# Editing a nanobody against a RelE/ParE family toxin

The target, a type II toxin-antitoxin system RelE/ParE family toxin from Paenibacillaceae: MDWTYSSTKKMQRLLKGLNKRAPSVYAEILNRQQRIVADPDQGYSLSGDLREFRSYDFKHQGIAIRICYVCNERDAHIVFVYCGTRENFYKDVKNYLFH

The starting nanobody (VHH): QVQLVESGGGLVQAGGSLRLSCAASGIFFRFASMAWYRQDPGKQRALVARITKSGRTTYDDSVKGRFTISRDNAKNTVHLQMNSLKPEDTAVYYCNADDNREAEEYWGQGTQVTVSS

Predicted structure:
Amino acid sequence: MDWTYSSTKKMQRLLKGLNKRAPSVYAEILNRQQRIVADPDQGYSLSGDLREFRSYDFKHQGIAIRICYVCNERDAHIVFVYCGTRENFYKDVKNYLFH
Amino acid sequence: QVQLVESGGGLVQAGGSLRLSCAASGIFFRFASMAWYRQDPGKQRALVARITKSGRTTYDDSVKGRFTISRDNAKNTVHLQMNSLKPEDTAVYYCNADDNREAEEYWGQGTQVTVSS
Repeated sequence: MDWTYSSTKKMQRLLKGLNKRAPSVYAEILNRQQRIVADPDQGYSLSGDLREFRSYDFKHQGIAIRICYVCNERDAHIVFVYCGTRENFYKDVKNYLFH
Repeated sequence: QVQLVESGGGLVQAGGSLRLSCAASGIFFRFASMAWYRQDPGKQRALVARITKSGRTTYDDSVKGRFTISRDNAKNTVHLQMNSLKPEDTAVYYCNADDNREAEEYWGQGTQVTVSS
């Protein structure tokens, strides 16, 4: 099954900022997005209020990075909604995912 | 301590078959995505095949229809059945584990596959 993908406007802004601020992190996030697009089951479902979201976590230079996305299984389409450190995810989740 | 140990490499004639095995320890195997990568001298490692924790597979176009990746969660092993081997399949093959929940990725030491004409 071939998955298509898109990014929210907030995700696009996060990626743009990372490309300027931390280009090696940006490059690795793009690389890991391709793993997710190949099969989104590689991430895991979040719990509670976030249960519609999946997370794919990896380390880059010792720092845990999180990519969050939503899968539409019927349309085989992925929407990327967040990228950043795992630590900052819990600080910022309401700002990025619900507003 | 996580260990990935490859076996099953060797020398084979073109058109022949090999079965690579990778035994994993020290990880929650059934939650990991497993893969085989290859490395040619002077090049970066390239994906050959991946099998996710749910059993979905992805193959490099050059090996589709000839190679089959599989996993045995009871034995914590991943396999690569390599059929219709060609000289261009010659490389060092590495087992890879992507333990997403721990945000960790692990590699084996590699096994040589050599296909003679």

The site combines helical residues of the target (Arg32, Arg35, Asp41, Gln42), loop residues (Asp39, Tyr44) and a strand running through Tyr56, Asp57, Phe58 and Lys59. The nanobody's CDR2 starts out against the stretch around Asp39 and Asp41, while its CDR3 lies along the strand and reaches Arg32 and Arg35. Numbering is sequential along each chain and follows no antibody scheme.

All structures here are computer models, and the effects on binding are predicted from them, not measured. Each candidate is compared with the parent sequence, meaning the best design so far.

## Candidate 1: D98E

D98E, in CDR3, outperforms the starting design in silico. Asp98 forms a salt bridge with the target's Arg35 and a hydrogen bond with its Tyr56. Glu98 gives up the hydrogen bond but pairs with both Arg32 and Arg35. Its extra methylene may let the carboxylate engage the arginines more comfortably, though contacts also shift in CDR1 and CDR2. The edit is kept.

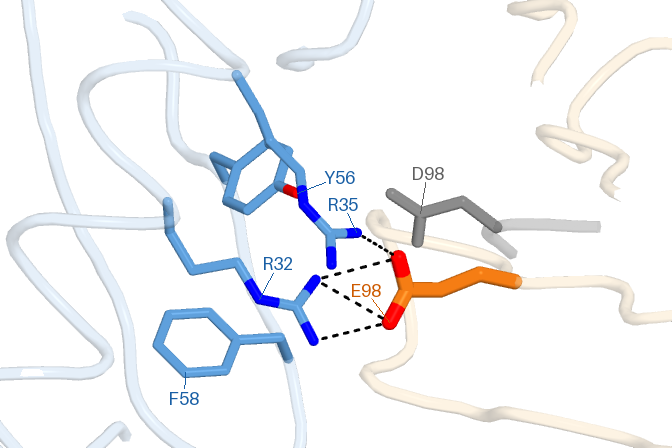
D98E beside the target's Arg32, Arg35, Tyr56 and Phe58, with the old side chain gray, the new one orange and target residues blue. Throughout, dashed lines are the polar contacts of just the one model drawn; the text counts only contacts that most of the models share.

## Candidate 2: R50N

With R50N, in CDR2, the design comes out far behind in the prediction. Arg50 packs against the target's Arg35 despite their shared positive charge. The Asn50 variant cannot be placed reliably on the target, so its contacts are unknown. Arginines can stack through their flat guanidinium groups, and the packing may be worth more than the repulsion costs.

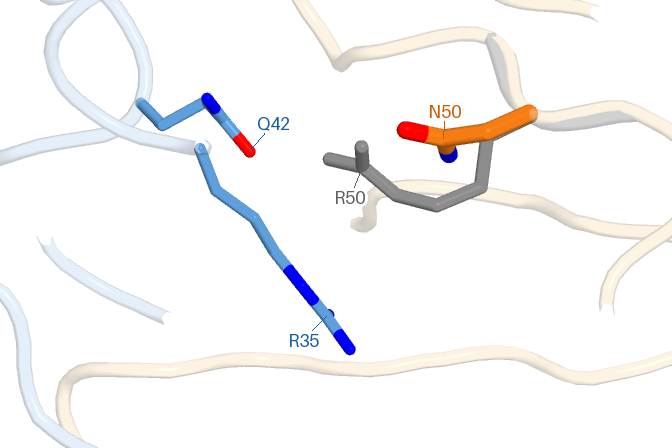
R50N laid onto the parent's pose, near the target's Arg35 and Gln42.

## Candidate 3: E98V/N100D

The CDR3 pair E98V/N100D underperforms by a wide margin in silico. In the parent sequence, Glu98 pairs with the target's arginines, while Asn100 rests on the target's Tyr56 and hydrogen-bonds to the backbone of Asp57. No trustworthy binding mode emerges for the variant. Valine cannot form salt bridges, and aspartate would put a negative charge near Asp57, so either edit could be responsible.

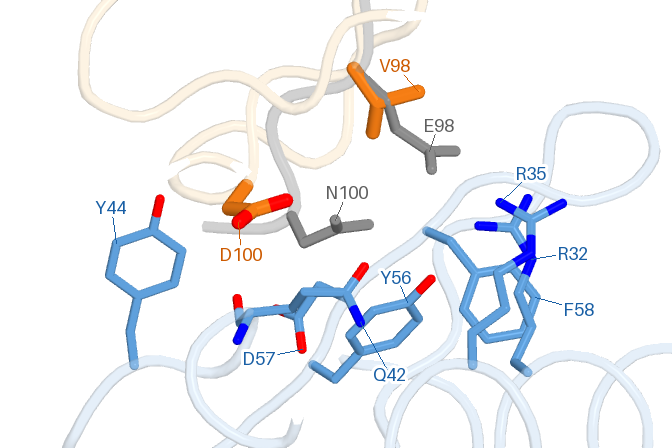
E98V/N100D laid onto the parent's pose, with the target's Arg32, Arg35, Tyr56 and Asp57 among the residues drawn.

## Candidate 4: R50E

R50E comes out behind in the prediction. Replacing the like-charge contact with an opposite charge does produce a salt bridge to the target's Arg35. However, the binder's Glu98 loses its own bridge to that arginine, and its Glu104 loses one to the target's Lys59. The new pairing seems to displace a useful existing one.

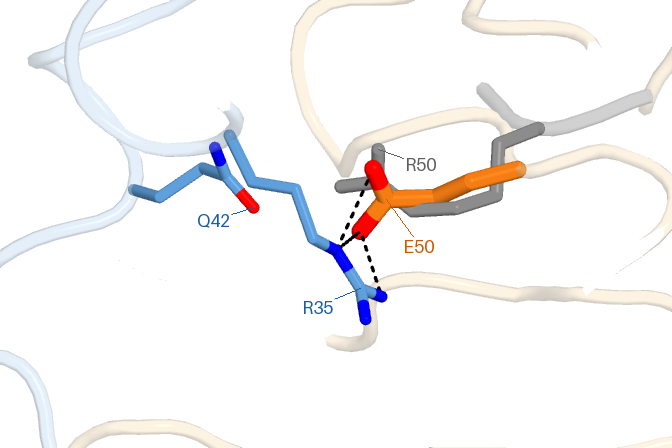
R50E next to the target's Arg35 and Gln42.

## Candidate 5: K53R

K53R, in CDR2, performs on a par with the parent sequence in silico and is not adopted. Lys53 hydrogen-bonds to the backbone of the target's Asp41 and packs against Gln42. Arg53 keeps that bond and trades Gln42 for packing and hydrogen bonding with Tyr44. Either long, basic side chain appears to suit this spot.

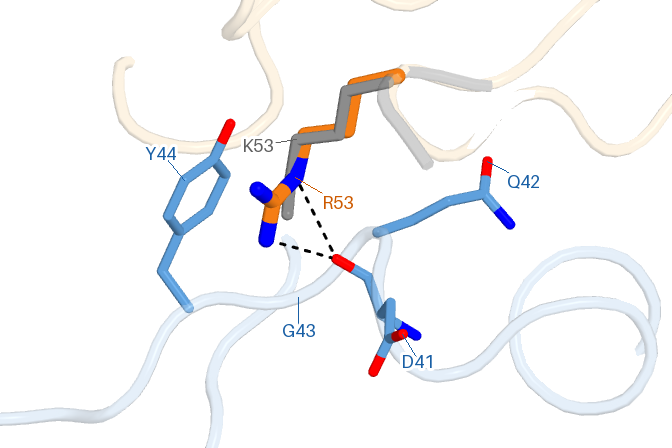
R53 from the K53R edit, with the target's Asp41, Gln42, Gly43 and Tyr44.

## Candidate 6: E102R

E102R, in CDR3, puts the design far ahead in the prediction. Both the old and the new residue hydrogen-bond to the target's Arg86 through their own backbone, and the only other change is the loss of the salt bridge between the binder's Glu104 and the target's Lys59. These contacts do not explain the gain. Arg102 joins Glu98 in the parent sequence.

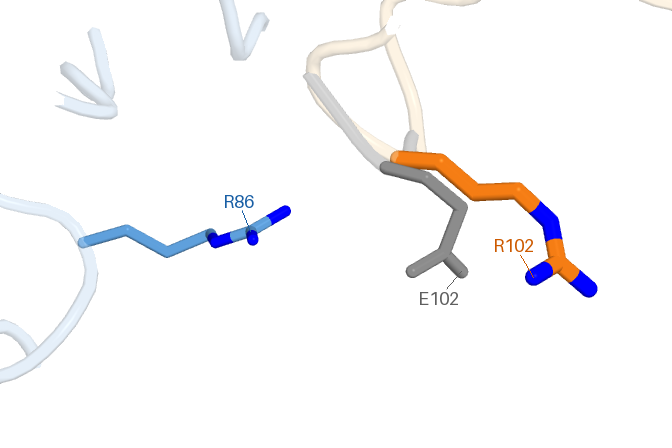
E102R beside the target's Arg86.

## Candidate 7: F29D/R102E

F29D/R102E finishes about level in the prediction, so the parent sequence stays. CDR1 position 29 has no stable contact with the target as either residue. The restored Glu102 keeps the backbone bond to the target's Arg86 and adds a salt bridge, while the binder's Arg30, Ala32 and Arg101 gain contacts and Lys53 loses its bond to Asp41. Since glutamate is tolerated alongside Asp29, the value of Arg102 probably depends on the surrounding sequence.

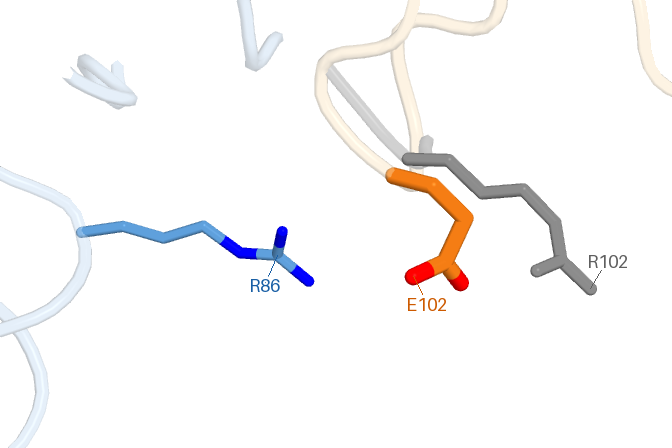
The R102E edit and the target's Arg86.

## Candidate 8: S33Y

In silico, the CDR1 edit S33Y underperforms heavily. Ser33 only grazes the target's Gln42, whereas Tyr33 packs against it and hydrogen-bonds to its backbone. Meanwhile the binder's Thr52 loses its hold on Gln42, and Arg102 its bond to Arg86. The ring may be crowding a space that CDR2 already uses.

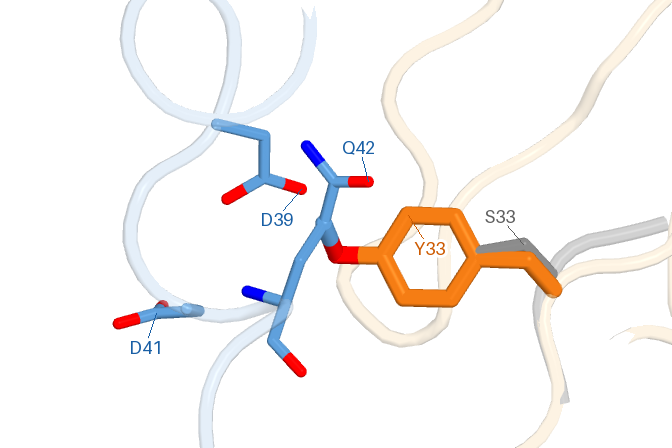
S33Y near the target's Asp39, Asp41 and Gln42.

## Candidate 9: R101K

R101K, in CDR3, makes little difference in the prediction and is not carried forward. Arginine and lysine both pack against the target's Tyr44. Each offers a long aliphatic stem and a positive tip, features that suit an aromatic neighbour, so the guanidinium group itself seems dispensable.

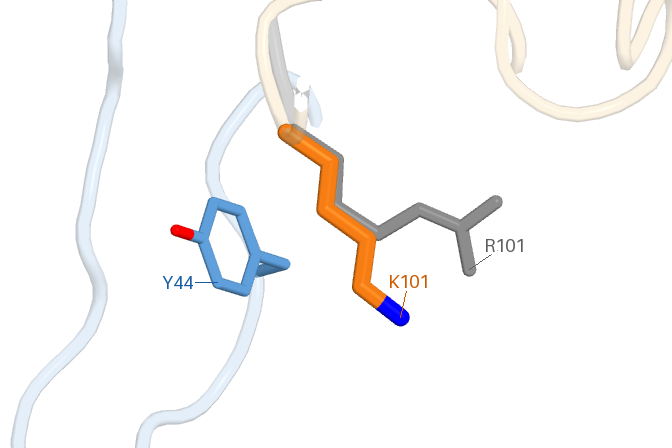
R101K against the target's Tyr44.

## Candidate 10: E98L

E98L leaves the design far behind in the prediction. Leucine packs against the target's Tyr56 but forfeits the salt bridges to Arg32 and Arg35. Further along CDR3, Asn100 loses its backbone-to-backbone bond with the target's Asp57, and Arg102 loses its bond to Arg86. Hydrophobic contact looks like a poor substitute for an acid facing these arginines.

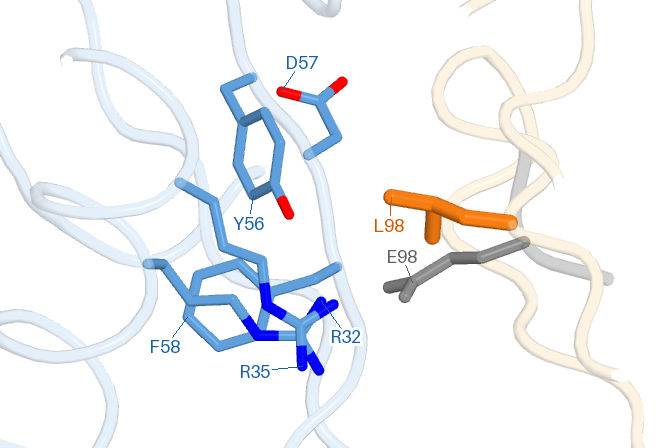
E98L among the target's Arg32, Arg35, Tyr56, Asp57 and Phe58.

## Candidate 11: R50W

R50W underperforms the parent sequence in silico. Tryptophan removes the like-charge pairing, still packs against the target's Arg35 and also reaches Ala38 and Gln42. The binder's Tyr37 even gains a hydrogen bond to Arg35. The contacts look favorable and offer no clear reason for the decline.

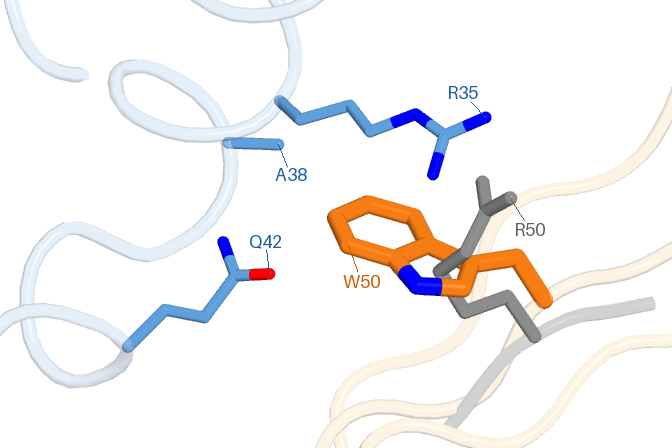
R50W with the target's Arg35, Ala38 and Gln42.

## Candidate 12: R50D

The prediction places R50D behind the parent sequence. Unlike arginine, the short aspartate makes no lasting contact with the target, and the binder's Glu98 again loses its salt bridge to the target's Arg35. Both acids tried at position 50 disturb that bridge, which suggests that negative charge here interferes with Glu98.

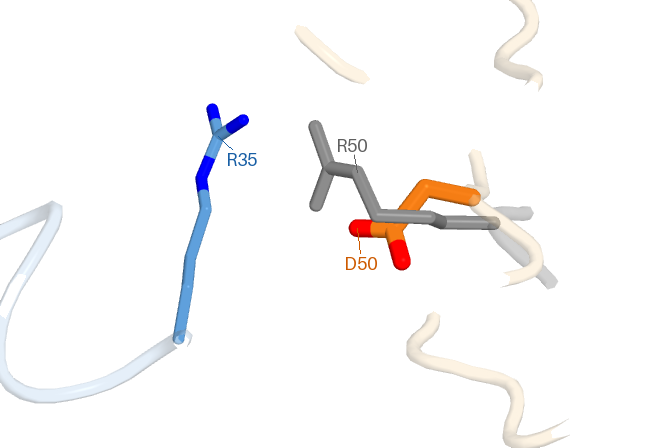
R50D and the target's Arg35.

## Candidate 13: K53Y

K53Y underperforms sharply in silico. Tyrosine retains lysine's bond to the backbone of the target's Asp41, adds one to the backbone of Gln42 and packs against both residues, so lost contacts are not the explanation. Given that arginine is tolerated, positive charge or flexibility may be what counts near the target's Asp39 and Asp41.

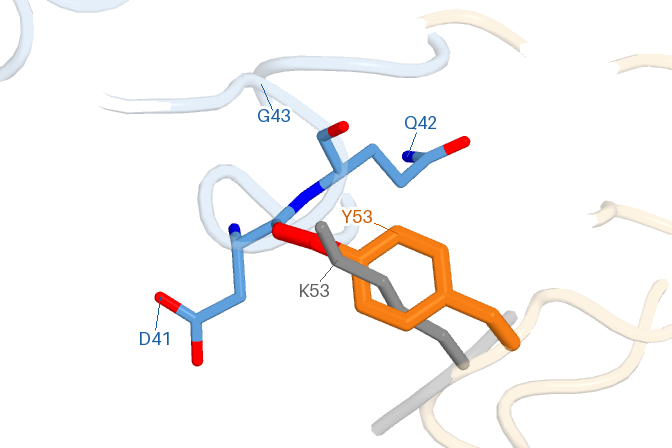
K53Y beside the target's Asp41, Gln42 and Gly43.

## Candidate 14: E98D

E98D comes out far behind in the prediction. This time Asp98 bridges to both Arg32 and Arg35 of the target, as glutamate does, and also hydrogen-bonds to Tyr56. Yet the backbone-to-backbone bond from the binder's Asn100 to Asp57 disappears, as does the bond from Arg102 to Arg86, just as with leucine. Glutamate's length may be what lets CDR3 reach the arginines while staying seated on the strand.

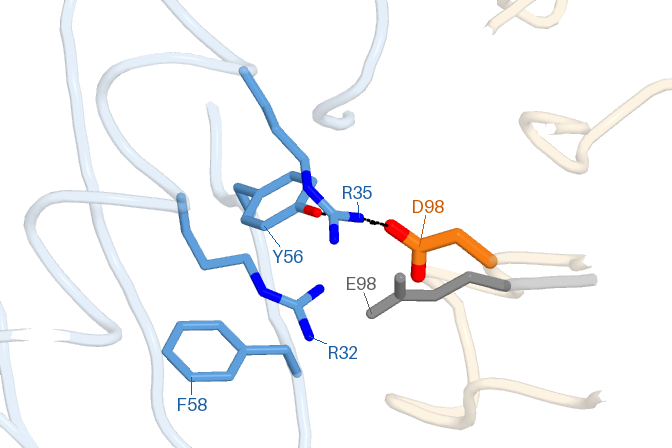
E98D with the target's Arg32, Arg35, Tyr56 and Phe58.

## Candidate 15: A32N/R56V

A32N/R56V outperforms the parent sequence in silico. The binder's position 32, in CDR1, has no persistent target contact before or after. In CDR2, Val56 keeps Arg56's packing against the target's Asp39 but drops its hydrogen bond to the backbone of Ala38. The contacts do not account for the improvement, and neither edit can be credited alone. Both are carried forward.

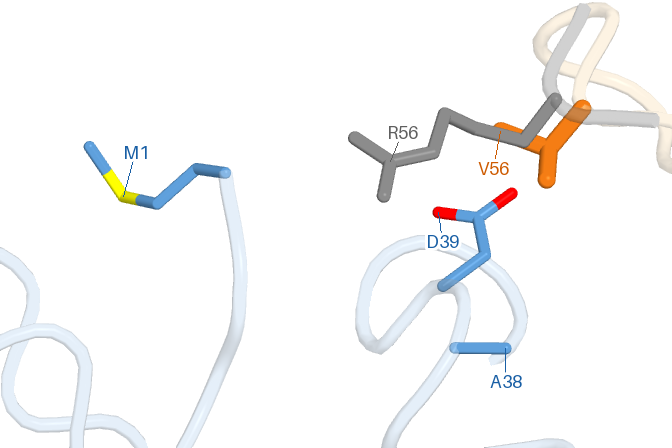
The R56V edit near the target's Met1, Ala38 and Asp39.

## Candidate 16: K53I/D99M

With K53I/D99M, the design falls far behind in the prediction. In the parent sequence, Lys53 engages the target's Asp41, Gln42 and Tyr44, while Asp99 in CDR3 just brushes Tyr44 and Asp57. The variant docks differently: Ile53 lies against the target's Asn72, His77 and Val79, and Met99 against its Glu52, Phe53 and Val70. Swapping charged residues for hydrophobic ones may weaken the preference for the original site, but the edits' effects cannot be separated.

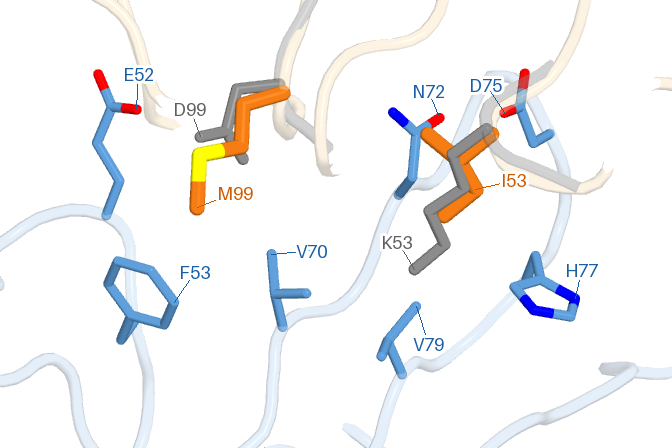
K53I/D99M with the old binder laid onto the new pose, near target residues including Phe53, Val70, Asn72 and His77.

## Candidate 17: S54T/R102Y

S54T/R102Y substantially underperforms in silico. In CDR2, threonine preserves serine's hydrogen bond to the target's Asp39. In CDR3, Tyr102 loses the backbone bond to the target's Arg86 and hardly meets that residue. Position 102 is the more obvious suspect, although neither edit is tested alone.

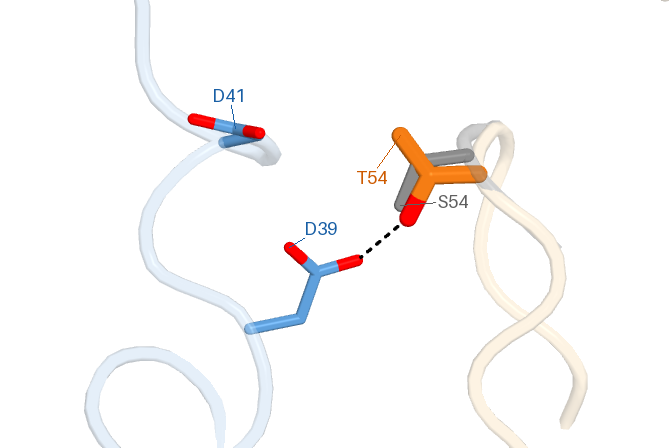
The S54T edit beside the target's Asp39 and Asp41.

## Candidate 18: T52L

T52L, in CDR2, comes out behind in the prediction. Leucine packs against the target's Asp39 and Gln42 as threonine does, but has no hydroxyl to hydrogen-bond with Asp39. Leaving that carboxylate against a nonpolar side chain is the likely cost.

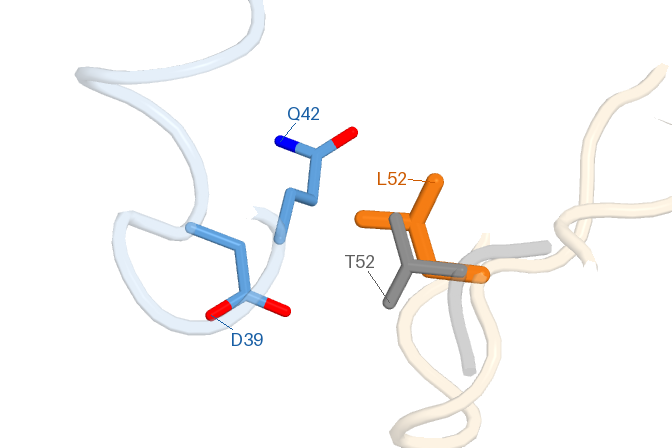
T52L against the target's Asp39 and Gln42.

## The resulting design

The best design overall is candidate 15, which carries A32N/R56V/D98E/E102R. It comes out far ahead of the starting nanobody in the prediction, and its interface is modelled with confidence.

Its sequence: QVQLVESGGGLVQAGGSLRLSCAASGIFFRFNSMAWYRQDPGKQRALVARITKSGVTTYDDSVKGRFTISRDNAKNTVHLQMNSLKPEDTAVYYCNAEDNRRAEEYWGQGTQVTVSS

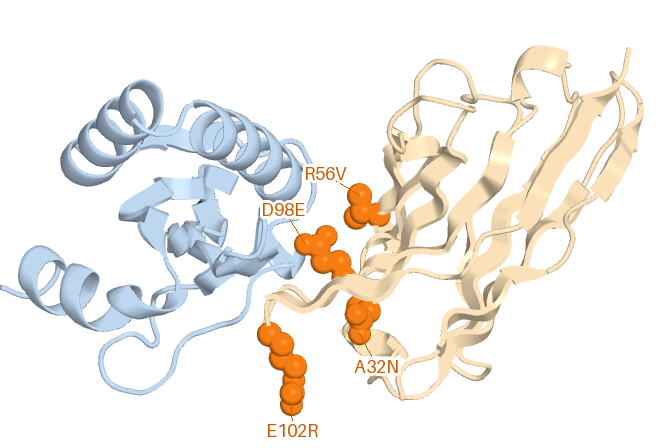
The whole final complex, with the target pale blue, the binder pale orange and the side chains that differ from the start as orange spheres.

## What this target wants from a binder

In CDR3, the predictions favor glutamate at position 98, facing the target's Arg32 and Arg35. Both its charge and its length appear to matter. Asn100 and Ala103 sit along the target's Tyr56 to Phe58 strand, and position 101 accepts arginine or lysine against Tyr44. Arginine is favored at 102, whose backbone bonds to the target's Arg86, although glutamate does about as well when paired with Asp29.

In CDR2, the predictions favor a hydroxyl toward the target's Asp39, as supplied by Thr52 and Ser54, and a long, basic side chain at 53 to meet the backbone of Asp41. Arg50 beats every replacement tried, despite its positively charged neighbour. Val56 and the CDR1 residue Asn32 are supported only as a pair.

The edits to avoid, according to these models, are acids, asparagine or tryptophan at 50, a shorter or hydrophobic residue at 98, leucine at 52, and tyrosine at 33 or 53. Several of them add contacts and still fall behind, so a new contact is best judged together with what it displaces.